The target is an RNase H type-1 domain-containing protein from Nitrososphaeria.

Target sequence: MRKIHIAIDVDGSPSGYISWHNHFQNKSKIRTLKPYKKNERYGVQRMEMLAIYFAISDNLKIFKTKLKKRGKRKIIVIRSDSKSTIEQLNKRSKVKDEIIKRVYNSIIRIIEKISCTLVFDYLRRTNNRAGKILEIIRKENRYGYHFPHVKNTTD

Starting nanobody, numbered sequentially along the chain: EVQLQESGGGLVQAGGSLRLSCAASGSLSRFLLTGWYRQAPGKQREVVAVIFNSGSLFYVDSVKGRFTISRDNAKNTVYLQMNSLKPEDTAVYYCNVVHDDDLDRQEWGKGTLVTVSS

The predicted pose of the binder on its target:
């Protein structure tokens, strides 16, 4: 079994937010992007692919850090709860949308320039730390989150 | 458990400024994030600003450029500097922490009222 050196979870939201969580450094980031138009085909998939792109580009510095042992490549796993995005990146599904295709090609160009091995895996939504972060921030109930009751105060 | 105490709320004229503080009973280093949320009368609670353990920041669009979240780890305190206040900023403001080791573990302060008069 190959050793994973860095694991990064990603999530993309139709509202225009993307997030990633780097488990090695325990670092997270949210980026606000322009949302896709309502009812636009592929809108969610565009955000999912962008989440992967930013997870890679925002973490390039740590990807380029050499291992102490000679001849070993650093193995990075990028995990998403979007099966279609993962299948596209693993070349098991064609990319049809032009915007997704441009993002995909940008990811490939980065991969070709780095000395580490990137692996793209599916991650169940309930295990996706990046997705949980977006739900917490946006107060979505996808993971059963809710605010506690508080008393109102008067002036 | 961590206790959170907000302070700095009050009545202020539109265009004015307030600084909210949230003192935590323990080290901020245990949290994935610390944030400010607000609830206006008749509305659901919404995120205002978040600071991650890494220093990464997030702001809701309506407060960008006007509000600044920061922290002082030595004092276990998170701040919200609110400038150019508007009547629509009137709300009870709550401090929140989310634990790094379990994102379902959160603590909330009791809130501090901010009233912005026109």
């Amino acid at each position: 079994m190959r050793k994973i050196h860095i694991a990064i979870d990603v999530d993309g939201s139709p509202s225009g937010y993307i997030s990633w969580h780097n488990h090695f450094q325990n670092k997270s980031k949210i980026r606000t992007l322009k949302p896709y138009k309502k009812n636009e085909r592929y809108g969610v998939q565009r955000m999912e692919m962008l989440a992967i792109y930013f997870a890679i580009s925002d973490n390039l510095k740590i990807f380029k850090t050499k291992l102490k042992k000679r001849g070993k490549r650093k193995i990075i796993v990028i995990r998403s709860d979007s099966k279609s995005t993962i299948e596209q990146l693993n070349k098991r599904s064609k990319v049809k949308d032009e915007i997704i295709k441009r993002v995909y090609n940008s990811i490939i160009r980065i991969i070709e320039k780095i000395s580490c091995t990137l692996v793209f895996d599916y991650l169940r939504r309930t295990n996706n730390r990046a997705g949980k972060i977006l739900e917490i921030i946006r107060k979505e109930n996808r993971y059963g989150y809710h605010f506690p009751h508080v008393k109102n105060t008067t002036d | 458990e961590v206790q959170l105490q907000e302070s700095g709320g009050g009545l202020v004229q539109a265009g004015g400024s307030l600084r909210l503080s949230c003192a935590a009973s323990g080290s901020l280093s245990r949290f994935l994030l610390t944030g400010w949320y607000r609830q206006a009368p008749g509305k659901q609670r919404e995120v205002v600003a978040v600071i991650f353990n890494s220093g990464s920041l997030f702001y809701v669009d309506s407060v960008k450029g006007r509000f600044t979240i920061s922290r002082d780890n030595a004092k276990n305190t998170v701040y919200l500097q609110m400038n150019s206040l508007k009547p629509e900023d009137t709300a009870v403001y709550y401090c929140n922490v989310v634990h790094d080791d379990d994102l379902d573990r959160q603590e909330w302060g009791k809130g501090t009222l901010v009233t912005v008069s026109s």

All structures and binding changes here are computational predictions, not measurements.

## Mutant 1: positions 33, 58 and 103

The starting nanobody, the first incumbent, receives p.Leu33Val, p.Phe58Ser and p.Leu103Tyr. Its Leu33 grazes target Ile137, Phe58 rests on target Tyr17, Ile30 and Ile137, and Leu103 lies against target Arg129, Lys132 and Ile136.

The mutant ranks far worse and cannot be placed reliably on the target. Removing an aromatic ring from a largely nonpolar patch is a plausible cause, though the mutations cannot be separated.

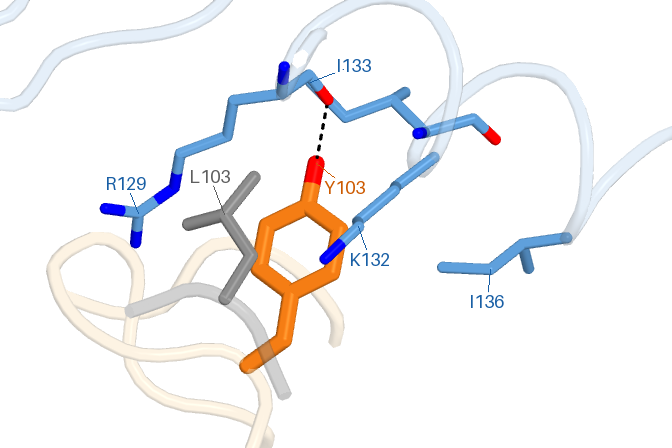
The p.Leu103Tyr site, with the old side chain gray, the new one orange, and target Arg129, Lys132, Ile133 and Ile136 blue. The close-ups each come from a single predicted structure, whose polar contacts are dashed; a bond that most other predictions lack is treated as absent in the text.

## Mutant 2: positions 33, 53 and 104

Here p.Leu33Ile and p.Asn53Ser alter residues that skim target Ile137 and Asn26, respectively, while p.Asp104Ile replaces the salt-bridge partner of target Lys132.

The combination is predicted to be strongly deleterious, and its binding geometry is uncertain. Isoleucine cannot pair with lysine's charge, which may account for part of the loss.

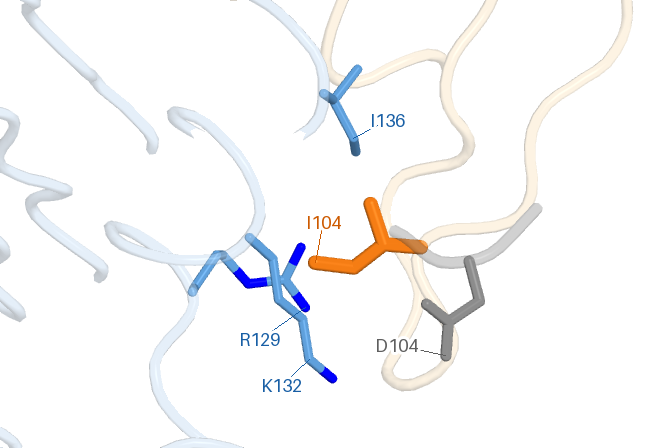
Mutation p.Asp104Ile beside target Arg129, Lys132 and Ile136.

## Mutant 3: positions 54, 98 and 106

The mutations are p.Ser54Pro, p.Val98Asp and p.Gln106Asn. In the incumbent, Ser54 meets target Lys27, Val98 sits against target Ile136, and Gln106 brushes target Ile136 and Lys139.

This mutant ranks much worse, with no dependable model of the complex. Stripping water from a carboxylate beside an isoleucine is probably costly, and proline may also distort CDR2.

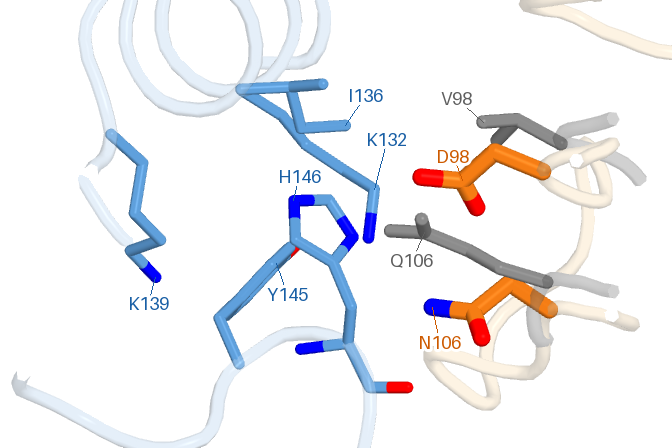
Mutations p.Gln106Asn and p.Val98Asp with target Lys132, Ile136, Lys139, Tyr145 and His146.

## Mutant 4: positions 52, 58 and 104

This mutant combines p.Phe52Leu, p.Phe58Leu and p.Asp104Phe. Binder Phe52 covers target Ser28, Ile30 and Ile133, adjoining the patch under binder Phe58, while Asp104 pairs with target Lys132.

The set is predicted to be harmful. In a shifted pose, binder Leu52 loses target Ile133, Leu58 loses target Ile30, and Phe104 lies along target Arg129, Lys132 and Ile136. CDR2 gains hydrogen bonds to the target backbone, but these apparently do not repay the loss of the CDR2 rings, the salt bridge and hydrogen bonds elsewhere.

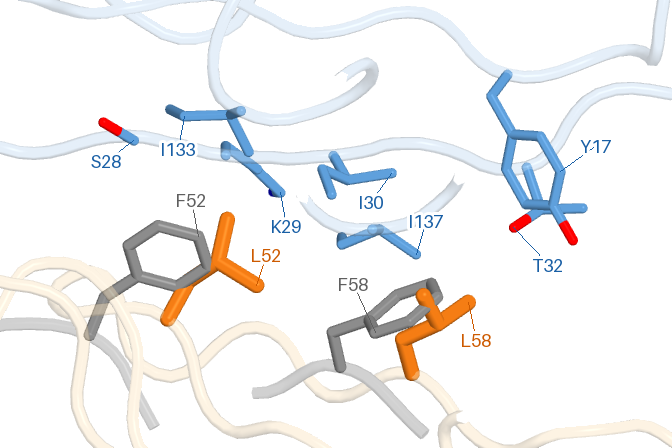
Mutations p.Phe52Leu and p.Phe58Leu among target Tyr17, Ser28, Ile30, Ile133 and Ile137.

## Mutant 5: position 58

Alone, p.Phe58Glu puts a charge in place of the ring that covers target Tyr17, Ile30 and Ile137.

It ranks worse. The binder shifts, and its Glu58 hydrogen-bonds to target Thr32 while giving up the ring's contacts. A polar bond seems a poor exchange for covering this hydrophobic surface.

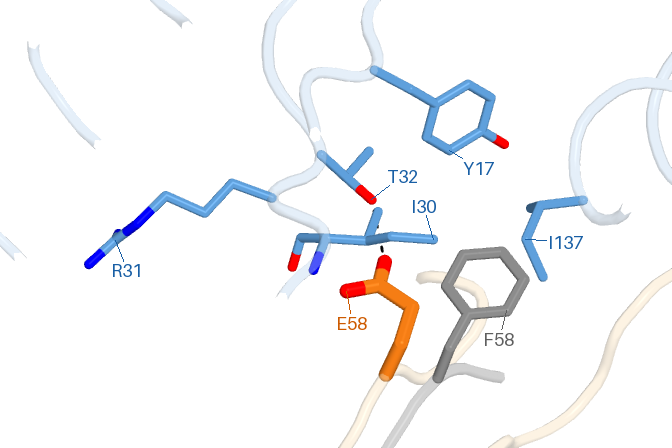
Mutation p.Phe58Glu with target Tyr17, Ile30, Arg31, Thr32 and Ile137.

## Mutant 6: positions 32, 52 and 58

With p.Leu32Asp, p.Phe52Leu and p.Phe58Ser, both CDR2 rings are replaced, along with a CDR1 leucine that leans on target Ile133.

The predicted effect is severely deleterious, and no trustworthy pose emerges. The changes probably remove too much nonpolar cover from target Ile30, Ile133 and Ile137.

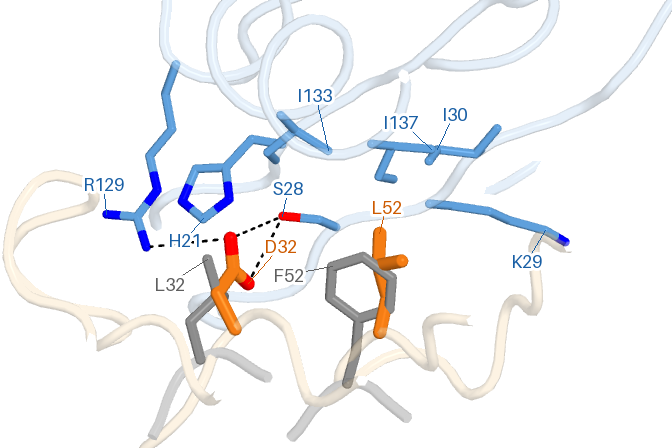
Mutations p.Phe52Leu and p.Leu32Asp near target His21, Ser28, Ile30 and Ile133.

## Mutant 7: positions 52, 54 and 98

Next come p.Phe52Leu, p.Ser54Ile and p.Val98Lys. They replace the ring over target Ser28, Ile30 and Ile133, the serine beside target Lys27, and the valine on target Ile136.

The result ranks far worse, leaving the starting design as the incumbent. Its placement is unresolved, but a long, charged lysine may fit poorly against target Ile136, compounding the loss of the ring.

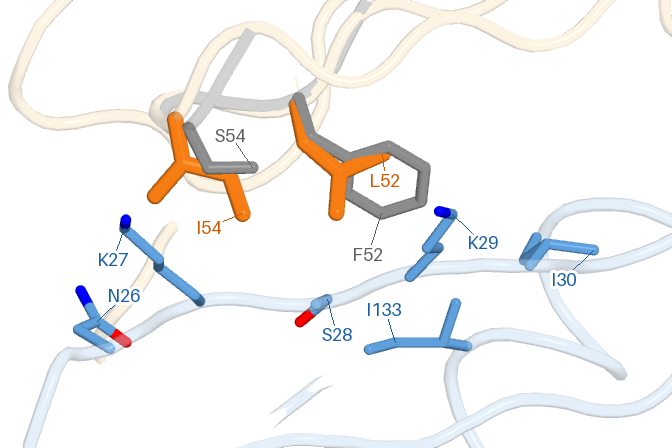
Mutations p.Phe52Leu and p.Ser54Ile, laid onto the earlier design's pose, with target Lys27, Ser28, Ile30 and Ile133.

## Mutant 8: positions 53, 56 and 57

CDR2 receives p.Asn53Leu, p.Ser56Asp and p.Leu57Ile. Its Asn53 only grazes target Asn26, Ser56 skims target Ser28 and Lys29, and Leu57 has no persistent target contact.

Together they are predicted to be beneficial, and this mutant becomes the incumbent. Binder Leu53 and Asp56 remain marginal contacts, Ile57 stays off the target, and Leu103 slips away from target Ile136. The contacts do not explain the gain, and no single mutation can claim it.

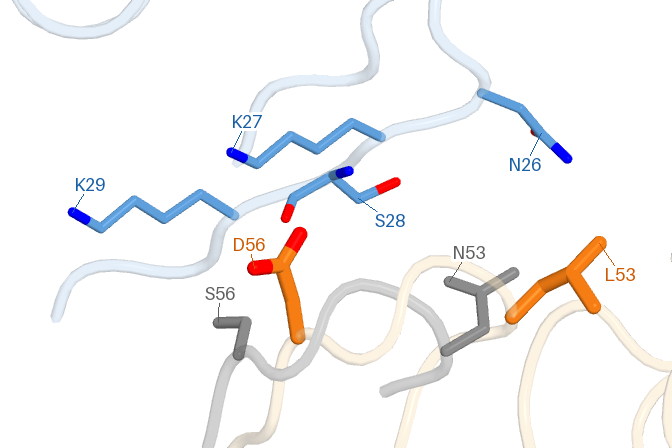
Mutations p.Ser56Asp and p.Asn53Leu alongside target Asn26, Lys27, Ser28 and Lys29.

## Mutant 9: position 33

In the new incumbent, p.Leu33Ala shortens a side chain that lightly contacts target Ile133, Ile136 and Ile137.

The mutant ranks far worse. The pose changes, bringing binder Ala33 onto target Ile136 and moving binder Val50 from target Ile137 to Ile136. Leucine's shape may help seat the binder against the helix, a reading consistent with the valine and isoleucine combinations tried earlier.

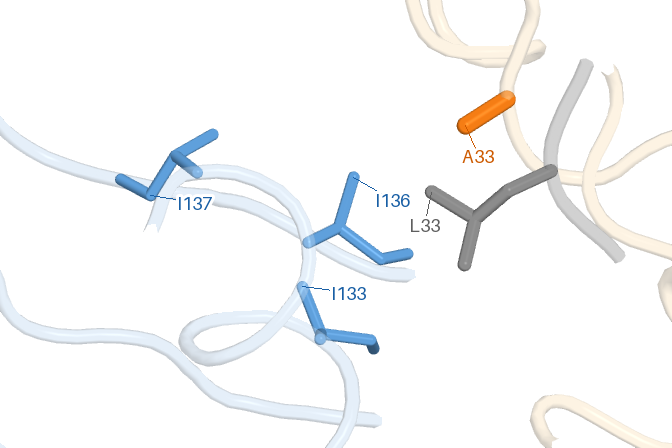
Mutation p.Leu33Ala facing target Ile133, Ile136 and Ile137.

## Mutant 10: position 98

The conservative p.Val98Ile adds one carbon to the side chain resting on target Ile136.

It is predicted to be very harmful. Binder Ile98 keeps the same partner, so the contacts offer no explanation. Space may be too tight for a larger branched side chain.

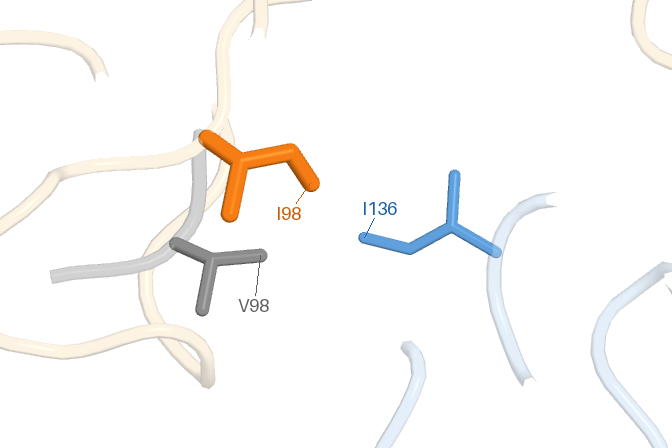
Mutation p.Val98Ile next to target Ile136.

## Mutant 11: position 32

With p.Leu32Tyr, a phenol ring replaces the leucine side chain on target Ile133.

The change is predicted to be neutral, and the incumbent stays. Binder Tyr32 keeps that contact and hydrogen-bonds to target His21 and Ser28. As the pose shifts, however, binder Asp100 loses its bonds to target Asn26 and Arg129, including the salt bridge. Gains and losses plausibly cancel.

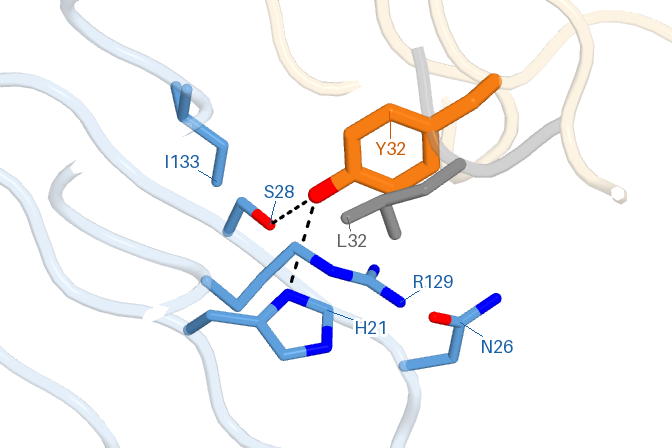
Mutation p.Leu32Tyr amid target His21, Asn26, Ser28, Arg129 and Ile133.

## Mutant 12: position 53

The mutation p.Leu53Phe enlarges a residue in glancing contact with target Asn26.

This mutant ranks much worse. Binder Phe53 touches the same asparagine just as lightly, leaving the size of the penalty unexplained.

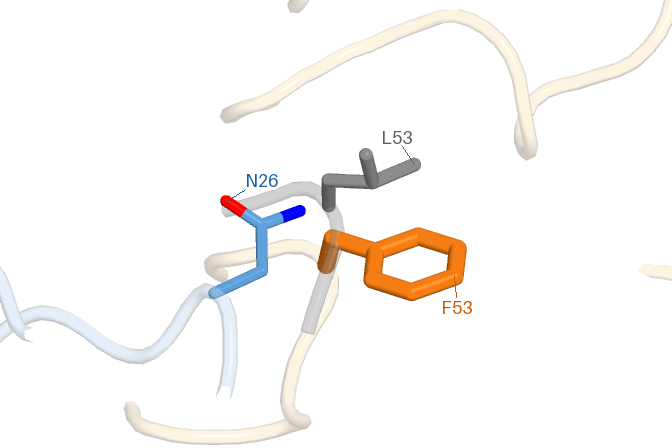
Mutation p.Leu53Phe beside target Asn26.

## Mutant 13: position 103

In CDR3, p.Leu103Trp replaces the leucine lying against target Arg129 and Lys132.

The mutation is predicted to be helpful and is carried into a new incumbent. Binder Trp103 keeps those partners and also reaches target His21, Ile133 and Ile136. The repositioned binder gains hydrogen bonds from Tyr37 to the backbone of target Ile137 and from Asn96 to target Lys139, although its Leu32 leaves target Ile133 and its Asp100 loses the bonds to target Arg129. The broad indole probably compensates by covering more of the helix.

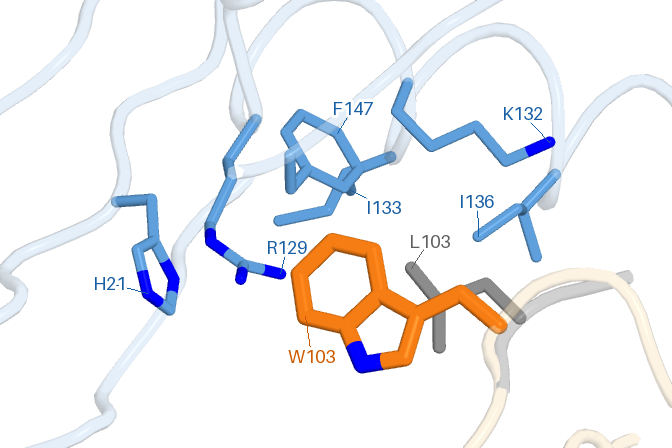
Mutation p.Leu103Trp, with the old binder laid onto the new pose, among target His21, Arg129, Lys132, Ile133 and Ile136.

## Mutant 14: positions 50, 96 and 103

Here p.Val50Asn changes a residue on target Ile137, p.Asn96Glu changes the hydrogen-bond partner of target Lys139, and p.Trp103Tyr replaces the new indole.

The combination ranks far worse and yields no reliable pose. Although glutamate could in principle pair with the lysine, a polar amide against isoleucine and a smaller ring may both be costly.

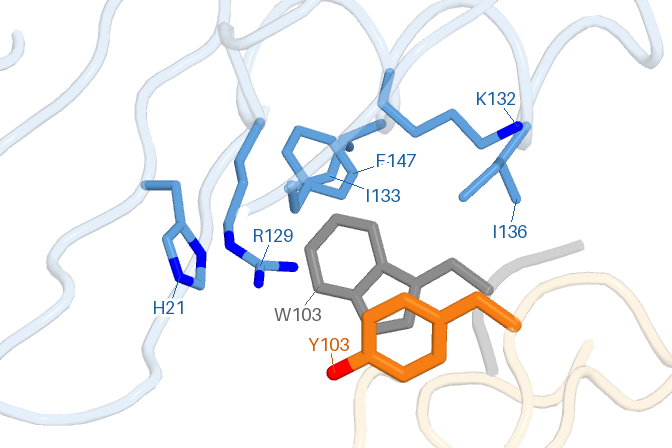
Mutation p.Trp103Tyr, laid onto the earlier design's pose, with target His21, Arg129, Lys132, Ile133 and Ile136.

## Mutant 15: positions 98, 101 and 103

This mutant carries p.Val98Ala, p.Asp101Glu and p.Trp103Leu. Binder Val98 abuts target Ile136, Asp101 has no stable target partner, and Trp103 spans target His21 and the helix from Arg129 to Ile136.

It ranks better and becomes the incumbent. Binder Ala98 only brushes target Ile136, Glu101 stays free, and Leu103 returns to target Arg129 and Lys132. In the shifted pose, binder Leu32 meets target His21 and Ile133, and binder Tyr37 trades its hydrogen bond for contact with target Ile136. A smaller residue at 98 may let the binder settle differently, which fits the isoleucine result, but alanine is never tested alone.

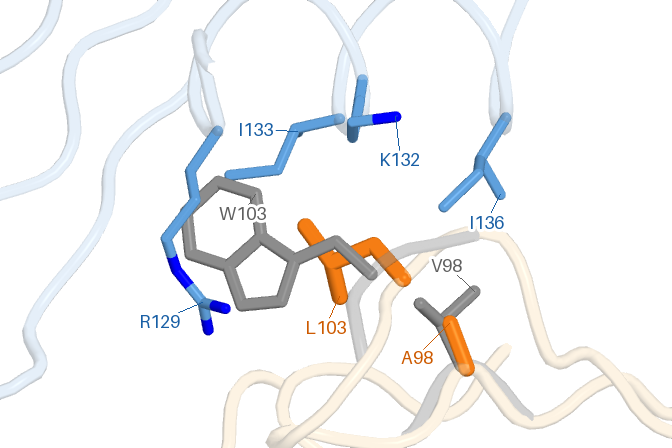
Mutations p.Trp103Leu and p.Val98Ala, with the old binder laid onto the new pose, beside target Arg129, Lys132, Ile133 and Ile136.

## What the predictions favor

Mutant 15 is the overall best and ranks far better than the start. It retains p.Asn53Leu, p.Ser56Asp, p.Leu57Ile, p.Val98Ala and p.Asp101Glu.

Final sequence: EVQLQESGGGLVQAGGSLRLSCAASGSLSRFLLTGWYRQAPGKQREVVAVIFLSGDIFYVDSVKGRFTISRDNAKNTVYLQMNSLKPEDTAVYYCNVAHDEDLDRQEWGKGTLVTVSS

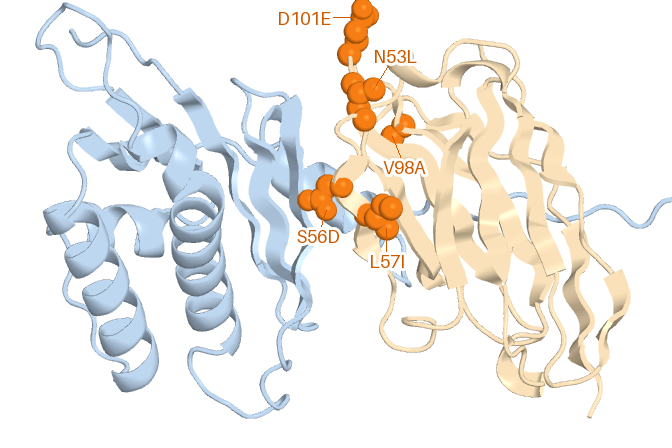
The final complex, with the target pale blue, the binder pale orange, and side chains that differ from the start as orange spheres.

The predictions favor nonpolar cover for the target's helical Ile133, Ile136 and Ile137 and for Tyr17 and Ile30 on the neighboring strands. On the binder, this means phenylalanine at 58 and, less certainly, at 52, leucine at 33, and leucine or tyrosine at 32. Framework Tyr37, Arg45, Tyr94 and Trp108 meet target Phe147, though none is tested by mutation.

Acidic residues complement the helix's basic side chains: the best design keeps Asp100 against target Arg129 and Asp104 against target Lys132. Binder position 103 appears to depend on context, with tryptophan preferred alongside Val98 and leucine serving well alongside Ala98 and Glu101.

The predictions argue against a charge at binder position 58, alanine at 33, phenylalanine in place of leucine at 53, and residues larger than valine at 98. Combined mutations also cast doubt on charges at 32 and 98 and tyrosine at 103. Overall, they favor hydrophobic side chains sized to fit the target's isoleucines, with charges kept off that surface.